# Side-chain changes in a nanobody directed at a Pseudomonas DUF3597 protein

The target was a DUF3597 family protein from an unclassified Pseudomonas: MSIISSILEKLGFGTANASTPASPDASTAPTAGSASPSSGASSQPTPDQLSAEITKLKEGNPGLNPQSSIVDLLKALNLDSSMENRKKLAEEVGISSYEGTPEQNIALHKAVLNKATQG

The starting binder was a 123-residue nanobody: QVQLVESGGGLVQAGGSLRLSCAASGRTDILYTMGWFRQAPGKERESVAAIDLIFGLTHYADSVKGRFTISRDNSKNTVYLQMNSLKPEDTAVYYCAAATYFRTTPEKDYTYWGQGTQVTVSS

Residues are numbered sequentially along each chain, not by an antibody scheme. The site on the target comprised helical residues from Pro47 to Ile54 and from Glu103 to Thr117, together with a loop carrying Gln67 and Ser68. All structures and effects on binding were computational predictions, not measurements. Each mutant was made from, and compared with, the best binder at that point, termed the template.

## 1. Thr100 to Glu

With Thr100 changed to Glu, the binder was predicted to bind about equally well. This CDR3 threonine only grazed target Gln67 and Ser68, and glutamate grazed Ser68 alone, suggesting a peripheral position. The template was unchanged.

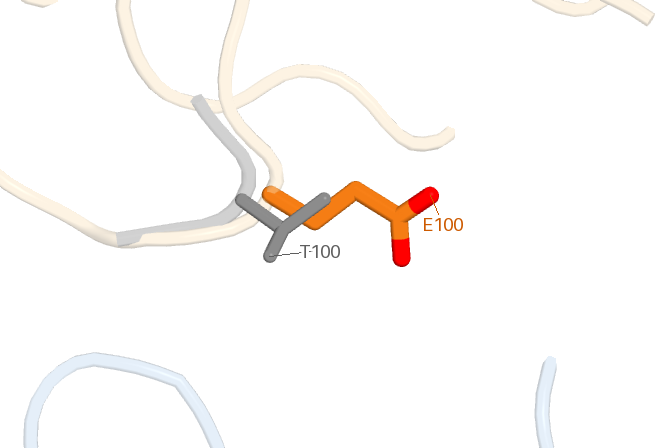
Thr100 to Glu, with the old side chain gray and the new orange; target residues, blue elsewhere, are too distant to appear. The close-ups each come from a single predicted structure, whose polar contacts are dashed; only those that persist from model to model count as bonds in the text.

## 2. Asp29 to Glu and Tyr32 to Ile

Changing Asp29 to Glu and Tyr32 to Ile in CDR1 left a far weaker predicted binder, which was discarded. Asp29 had made a backbone hydrogen bond to target Lys110, while Tyr32 lay against target Ile106, His109 and Lys110 and hydrogen-bonded to His109. The mutant could not be placed reliably, so loss of the ring and its hydroxyl was only a possible cause.

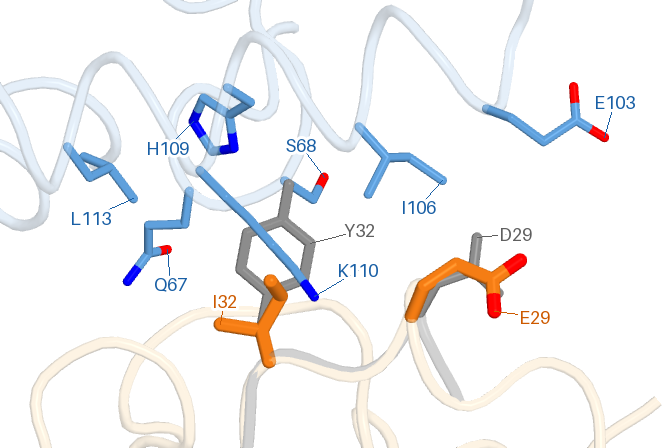
Asp29 to Glu and Tyr32 to Ile, overlaid on the template's pose near target Ile106, His109 and Lys110.

## 3. Tyr32 to Phe and Phe102 to Thr

For Tyr32 to Phe with Phe102 to Thr, the prediction was greatly reduced binding, and the template stood. Phe102, in CDR3, had rested on target Ser51, Gln67 and Leu113 and paired its backbone with that of Gln67. The mutant lacked both this ring and the Tyr32 hydroxyl. No dependable pose emerged, and neither loss could be singled out.

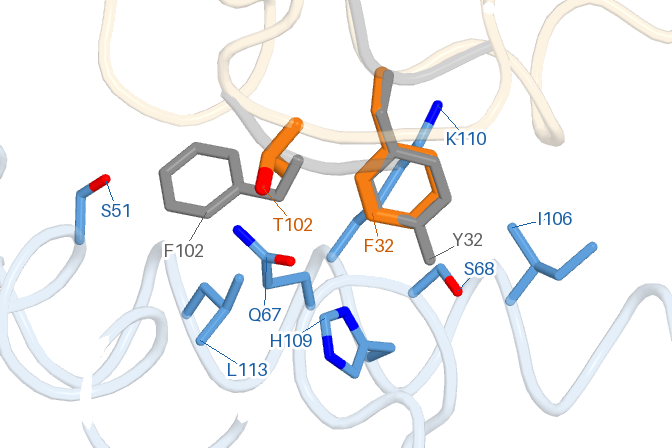
Tyr32 to Phe and Phe102 to Thr, with target Ser51, Gln67, His109 and Leu113.

## 4. Phe102 to Asn

With Phe102 to Asn in place, the binder was expected to bind less well. Asparagine hydrogen-bonded to target Ser51 but gave up the contacts with Gln67 and Leu113, and binder Arg27 lost its salt bridge to target Glu103. A polar contact apparently could not replace the ring's packing, and Phe102 was kept.

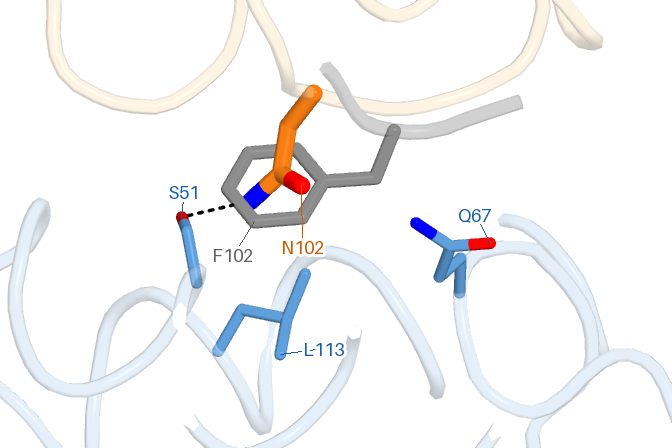
Phe102 to Asn beside target Ser51, Gln67 and Leu113.

## 5. Tyr32 to Ser and Thr100 to Val

After Tyr32 to Ser and Thr100 to Val, computed affinity fell far below the template's, and both were dropped. The mutant's position on the target was uncertain. Since Thr100 made little contact, the likelier cause was that serine could not cover target Ile106, His109 and Lys110 as tyrosine had.

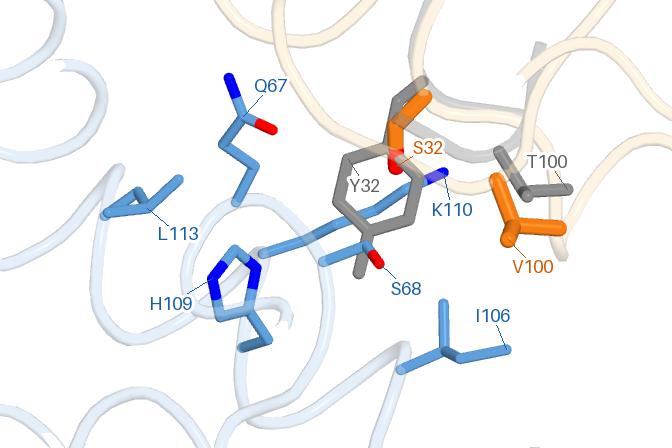
Tyr32 to Ser and Thr100 to Val, with target Ser68, Ile106, His109 and Lys110.

## 6. Thr100 to Arg and Arg103 to Phe

When Thr100 was changed to Arg and Arg103 to Phe, the binder was predicted to bind better, and it became the template. Arg100, like threonine, only brushed target Gln67 and Ser68. Phe103, also in CDR3, gave up a salt bridge to target Asp48 and scarcely reached Ser51, while the bridge from binder Arg27 to target Glu103 disappeared. These contacts did not explain the gain.

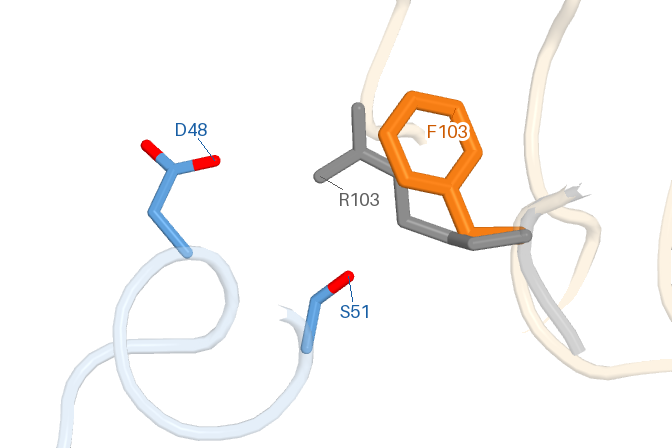
Arg103 to Phe near target Asp48 and Ser51.

## 7. Phe55 to Trp and Arg100 to Glu

Phe55 to Trp with Arg100 to Glu gave a weaker modelled binder, which was set aside. Phe55, in CDR2, had covered target Pro47, Leu50, Leu113, Asn114 and Thr117. Tryptophan lost Asn114 but hydrogen-bonded to Thr117, and Glu100 hardly met target Ser68. Either the larger ring or the charge reversal could have been responsible.

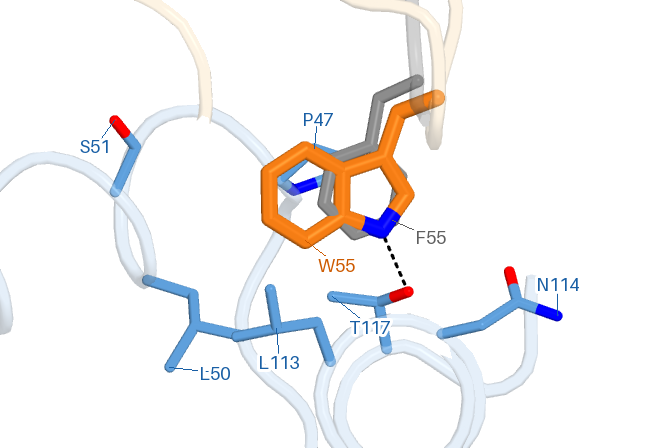
Phe55 to Trp among target Pro47, Leu50, Leu113, Asn114 and Thr117.

## 8. Phe55 to Leu

Phe55 to Leu was predicted to enhance binding and was carried forward. Leucine kept contact with target Pro47, Asn114 and Thr117 but no longer reached Leu50 or Leu113. The reduced contact did not itself account for the gain, although a smaller hydrophobic side chain may have fitted more easily between the helical segments.

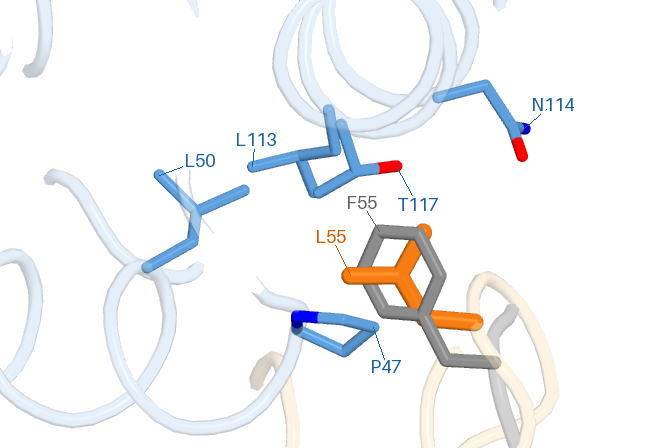
Phe55 to Leu with target Pro47, Leu50, Leu113, Asn114 and Thr117.

## 9. Phe102 to Thr

Carrying Phe102 to Thr alone, the binder was expected to bind far worse. Threonine preserved the backbone pairing with target Gln67 and contact with Leu113, but lost target Ser51 and Ile54. Binder Leu55 also shifted from target Pro47 and Asn114 to Leu113. The short side chain probably left the ring's space unfilled, and the change was rejected.

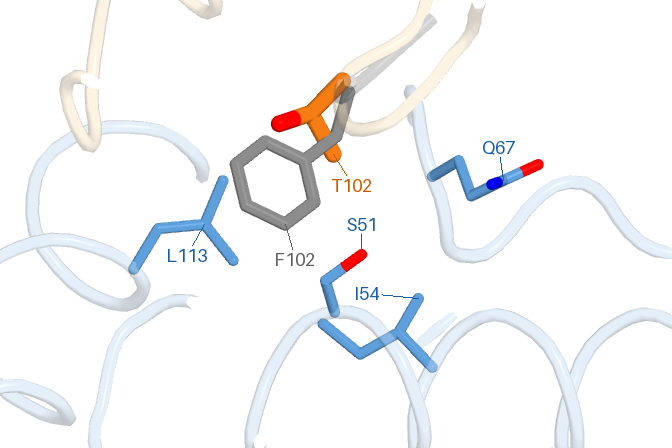
Phe102 to Thr facing target Ser51, Ile54, Gln67 and Leu113.

## 10. Asp29 to Ser and Leu57 to Tyr

With Asp29 to Ser and Leu57 to Tyr, predicted affinity diminished sharply, and neither was retained. Ser29 kept the backbone bond to target Lys110. In CDR2, Leu57 had touched target Pro47 and Asp48, whereas tyrosine touched only Pro47. A poorly accommodated ring was a plausible cause, and contacts gained elsewhere, including the salt bridge from binder Arg27 to target Glu103, did not compensate.

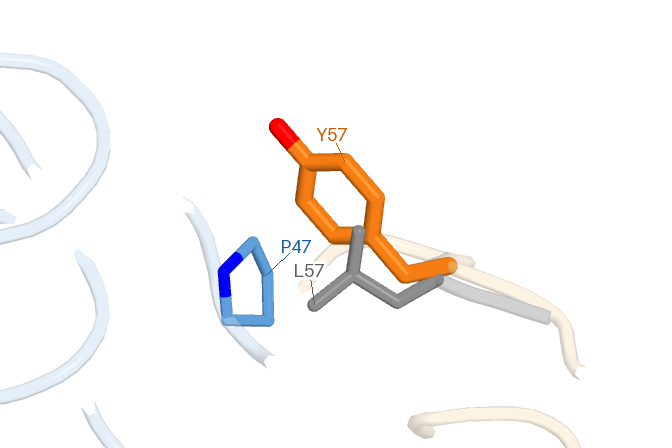
Leu57 to Tyr beside target Pro47, with the old binder overlaid on the new pose.

## 11. Tyr32 to Phe and Leu57 to Ser

Once Tyr32 was changed to Phe and Leu57 to Ser, the binder was predicted to bind much less well, so the template stayed. Phe32 lay against target Ile106, His109 and Lys110 but lacked tyrosine's hydrogen bonds to His109 and the Ser68 backbone. Ser57 exchanged packing for hydrogen bonds to target Asp48 and Ser51. The missing tyrosine hydroxyl, the missing leucine packing, or both may have mattered.

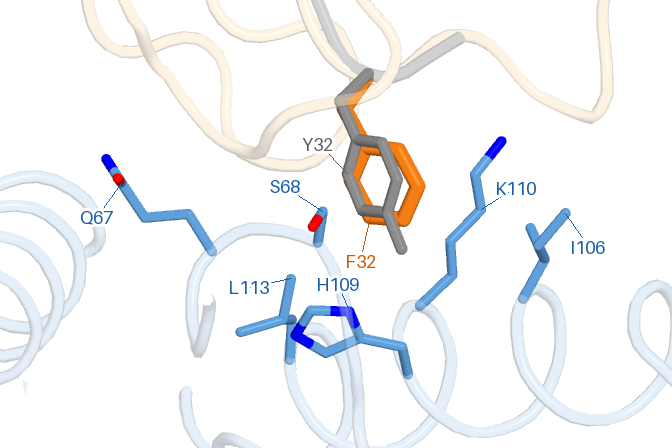
Tyr32 to Phe with target Ser68, Ile106, His109 and Lys110.

## 12. Phe102 to Leu

Phe102 to Leu produced a far weaker computed binder and was not adopted. Like threonine, leucine held target Gln67 and Leu113 but missed target Ser51 and Ile54, and the contacts of binder Leu55 shifted again. Hydrophobicity alone seemed insufficient without the reach and flat shape of the ring.

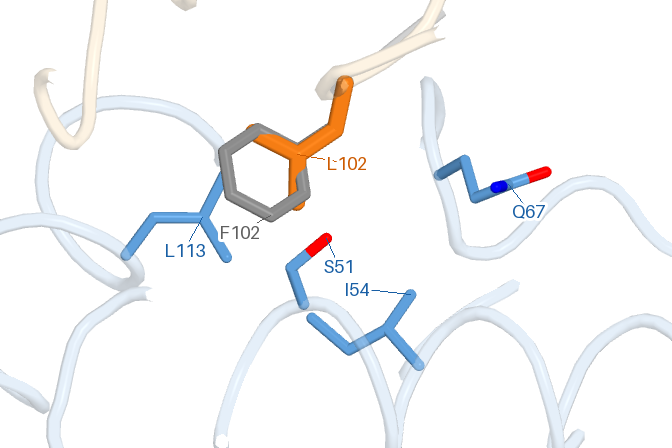
Phe102 to Leu against target Ser51, Ile54, Gln67 and Leu113.

## 13. Ile30 to Leu and Leu57 to Arg

For Ile30 to Leu with Leu57 to Arg, the prediction was reduced binding, and the pair was dropped. Leu30, in CDR1, only skimmed target Ile106, against which isoleucine had packed. Arg57 formed a salt bridge with target Asp48 and reached Ser51, but left Pro47. Lost nonpolar contact may have outweighed the new charge pair.

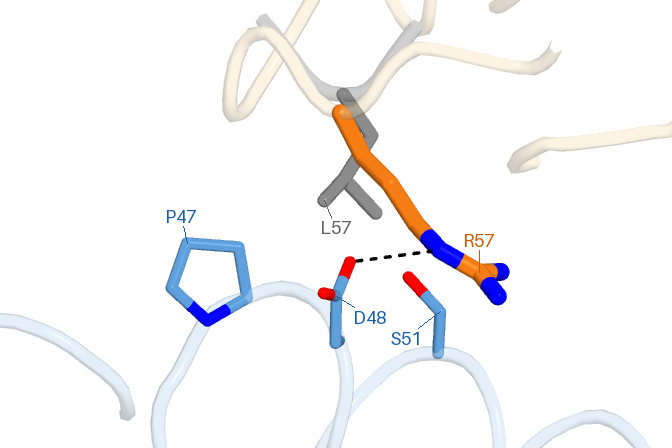
Leu57 to Arg near target Pro47, Asp48 and Ser51.

## 14. Asp29 to Tyr and Tyr101 to Ile

With Asp29 to Tyr and Tyr101 to Ile in place, the binder was expected to bind better, and it became the template. Tyr29 kept the backbone bond to target Lys110 and added packing against target Glu103 and Ile106. Ile101, in CDR3, retained target Gln67 but lost Ser68. The added aromatic surface, and removal of a negative charge near Glu103, offered an explanation, although neither change was tested alone.

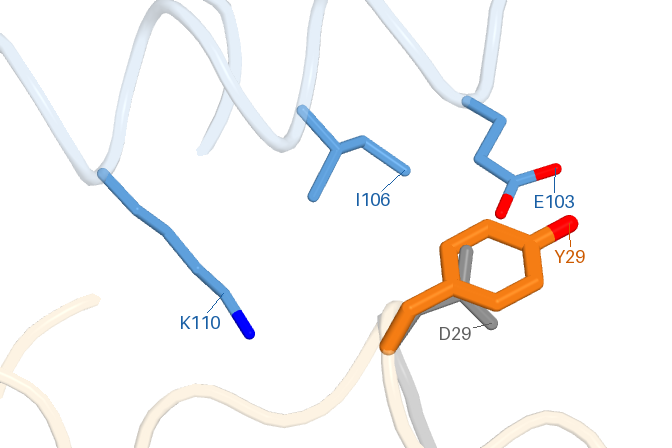
Asp29 to Tyr with target Glu103, Ile106 and Lys110.

## 15. Leu55 to Trp

After Leu55 to Trp, modelled affinity was greatly diminished, and leucine was kept. Tryptophan lost target Asn114, reached Leu50 and Leu113, and hydrogen-bonded to Thr117 and the Leu113 backbone. However, binder Phe102 lost its backbone pairing with target Gln67, suggesting that the bulky ring made local contacts at the expense of CDR3.

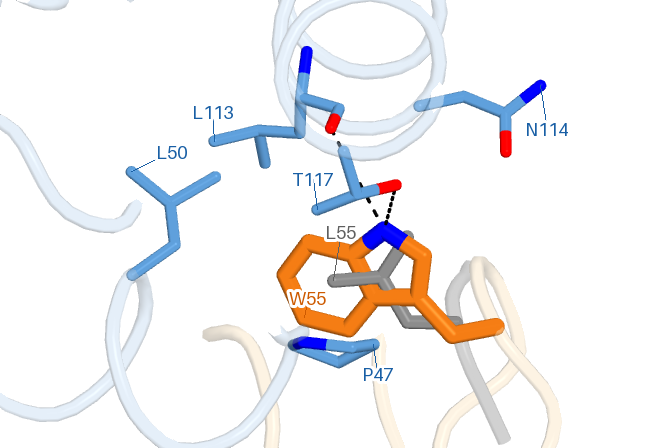
Leu55 to Trp among target Pro47, Leu50, Leu113, Asn114 and Thr117.

## The resulting design and the preferences of the site

The best design overall was mutant 14: QVQLVESGGGLVQAGGSLRLSCAASGRTYILYTMGWFRQAPGKERESVAAIDLILGLTHYADSVKGRFTISRDNSKNTVYLQMNSLKPEDTAVYYCAAARIFFTTPEKDYTYWGQGTQVTVSS

It combined Asp29 to Tyr, Phe55 to Leu, Thr100 to Arg, Tyr101 to Ile and Arg103 to Phe. Its interface was modelled with confidence, and it was predicted to bind far better than the starting nanobody.

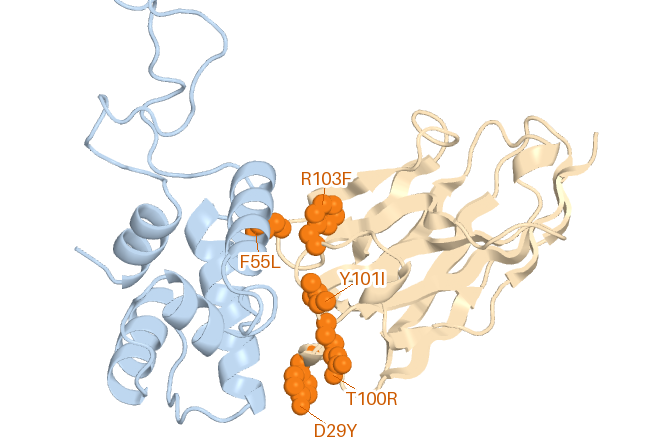
The final complex, with the target pale blue, the binder pale orange and the side chains that differ from the start as orange spheres.

The predictions favored a binder held by well-fitted aromatic and aliphatic side chains. The clearest preferences were for Phe102, spanning target Ser51, Ile54, Gln67 and Leu113, and for a compact Leu55 against target Pro47, Asn114 and Thr117. Paired changes gave less direct support to binder Tyr32 bonded to target His109, binder Leu57 on target Pro47, and binder Tyr29 and Ile30 over target Ile106. Binder positions 100 and 103 ended up at the margin of the interface.

The predictions argued against smaller side chains at binder position 102, tryptophan at 55 and, more tentatively, any of the tested replacements for Tyr32 or Leu57. They also disfavored trading nonpolar packing for a new hydrogen bond or salt bridge.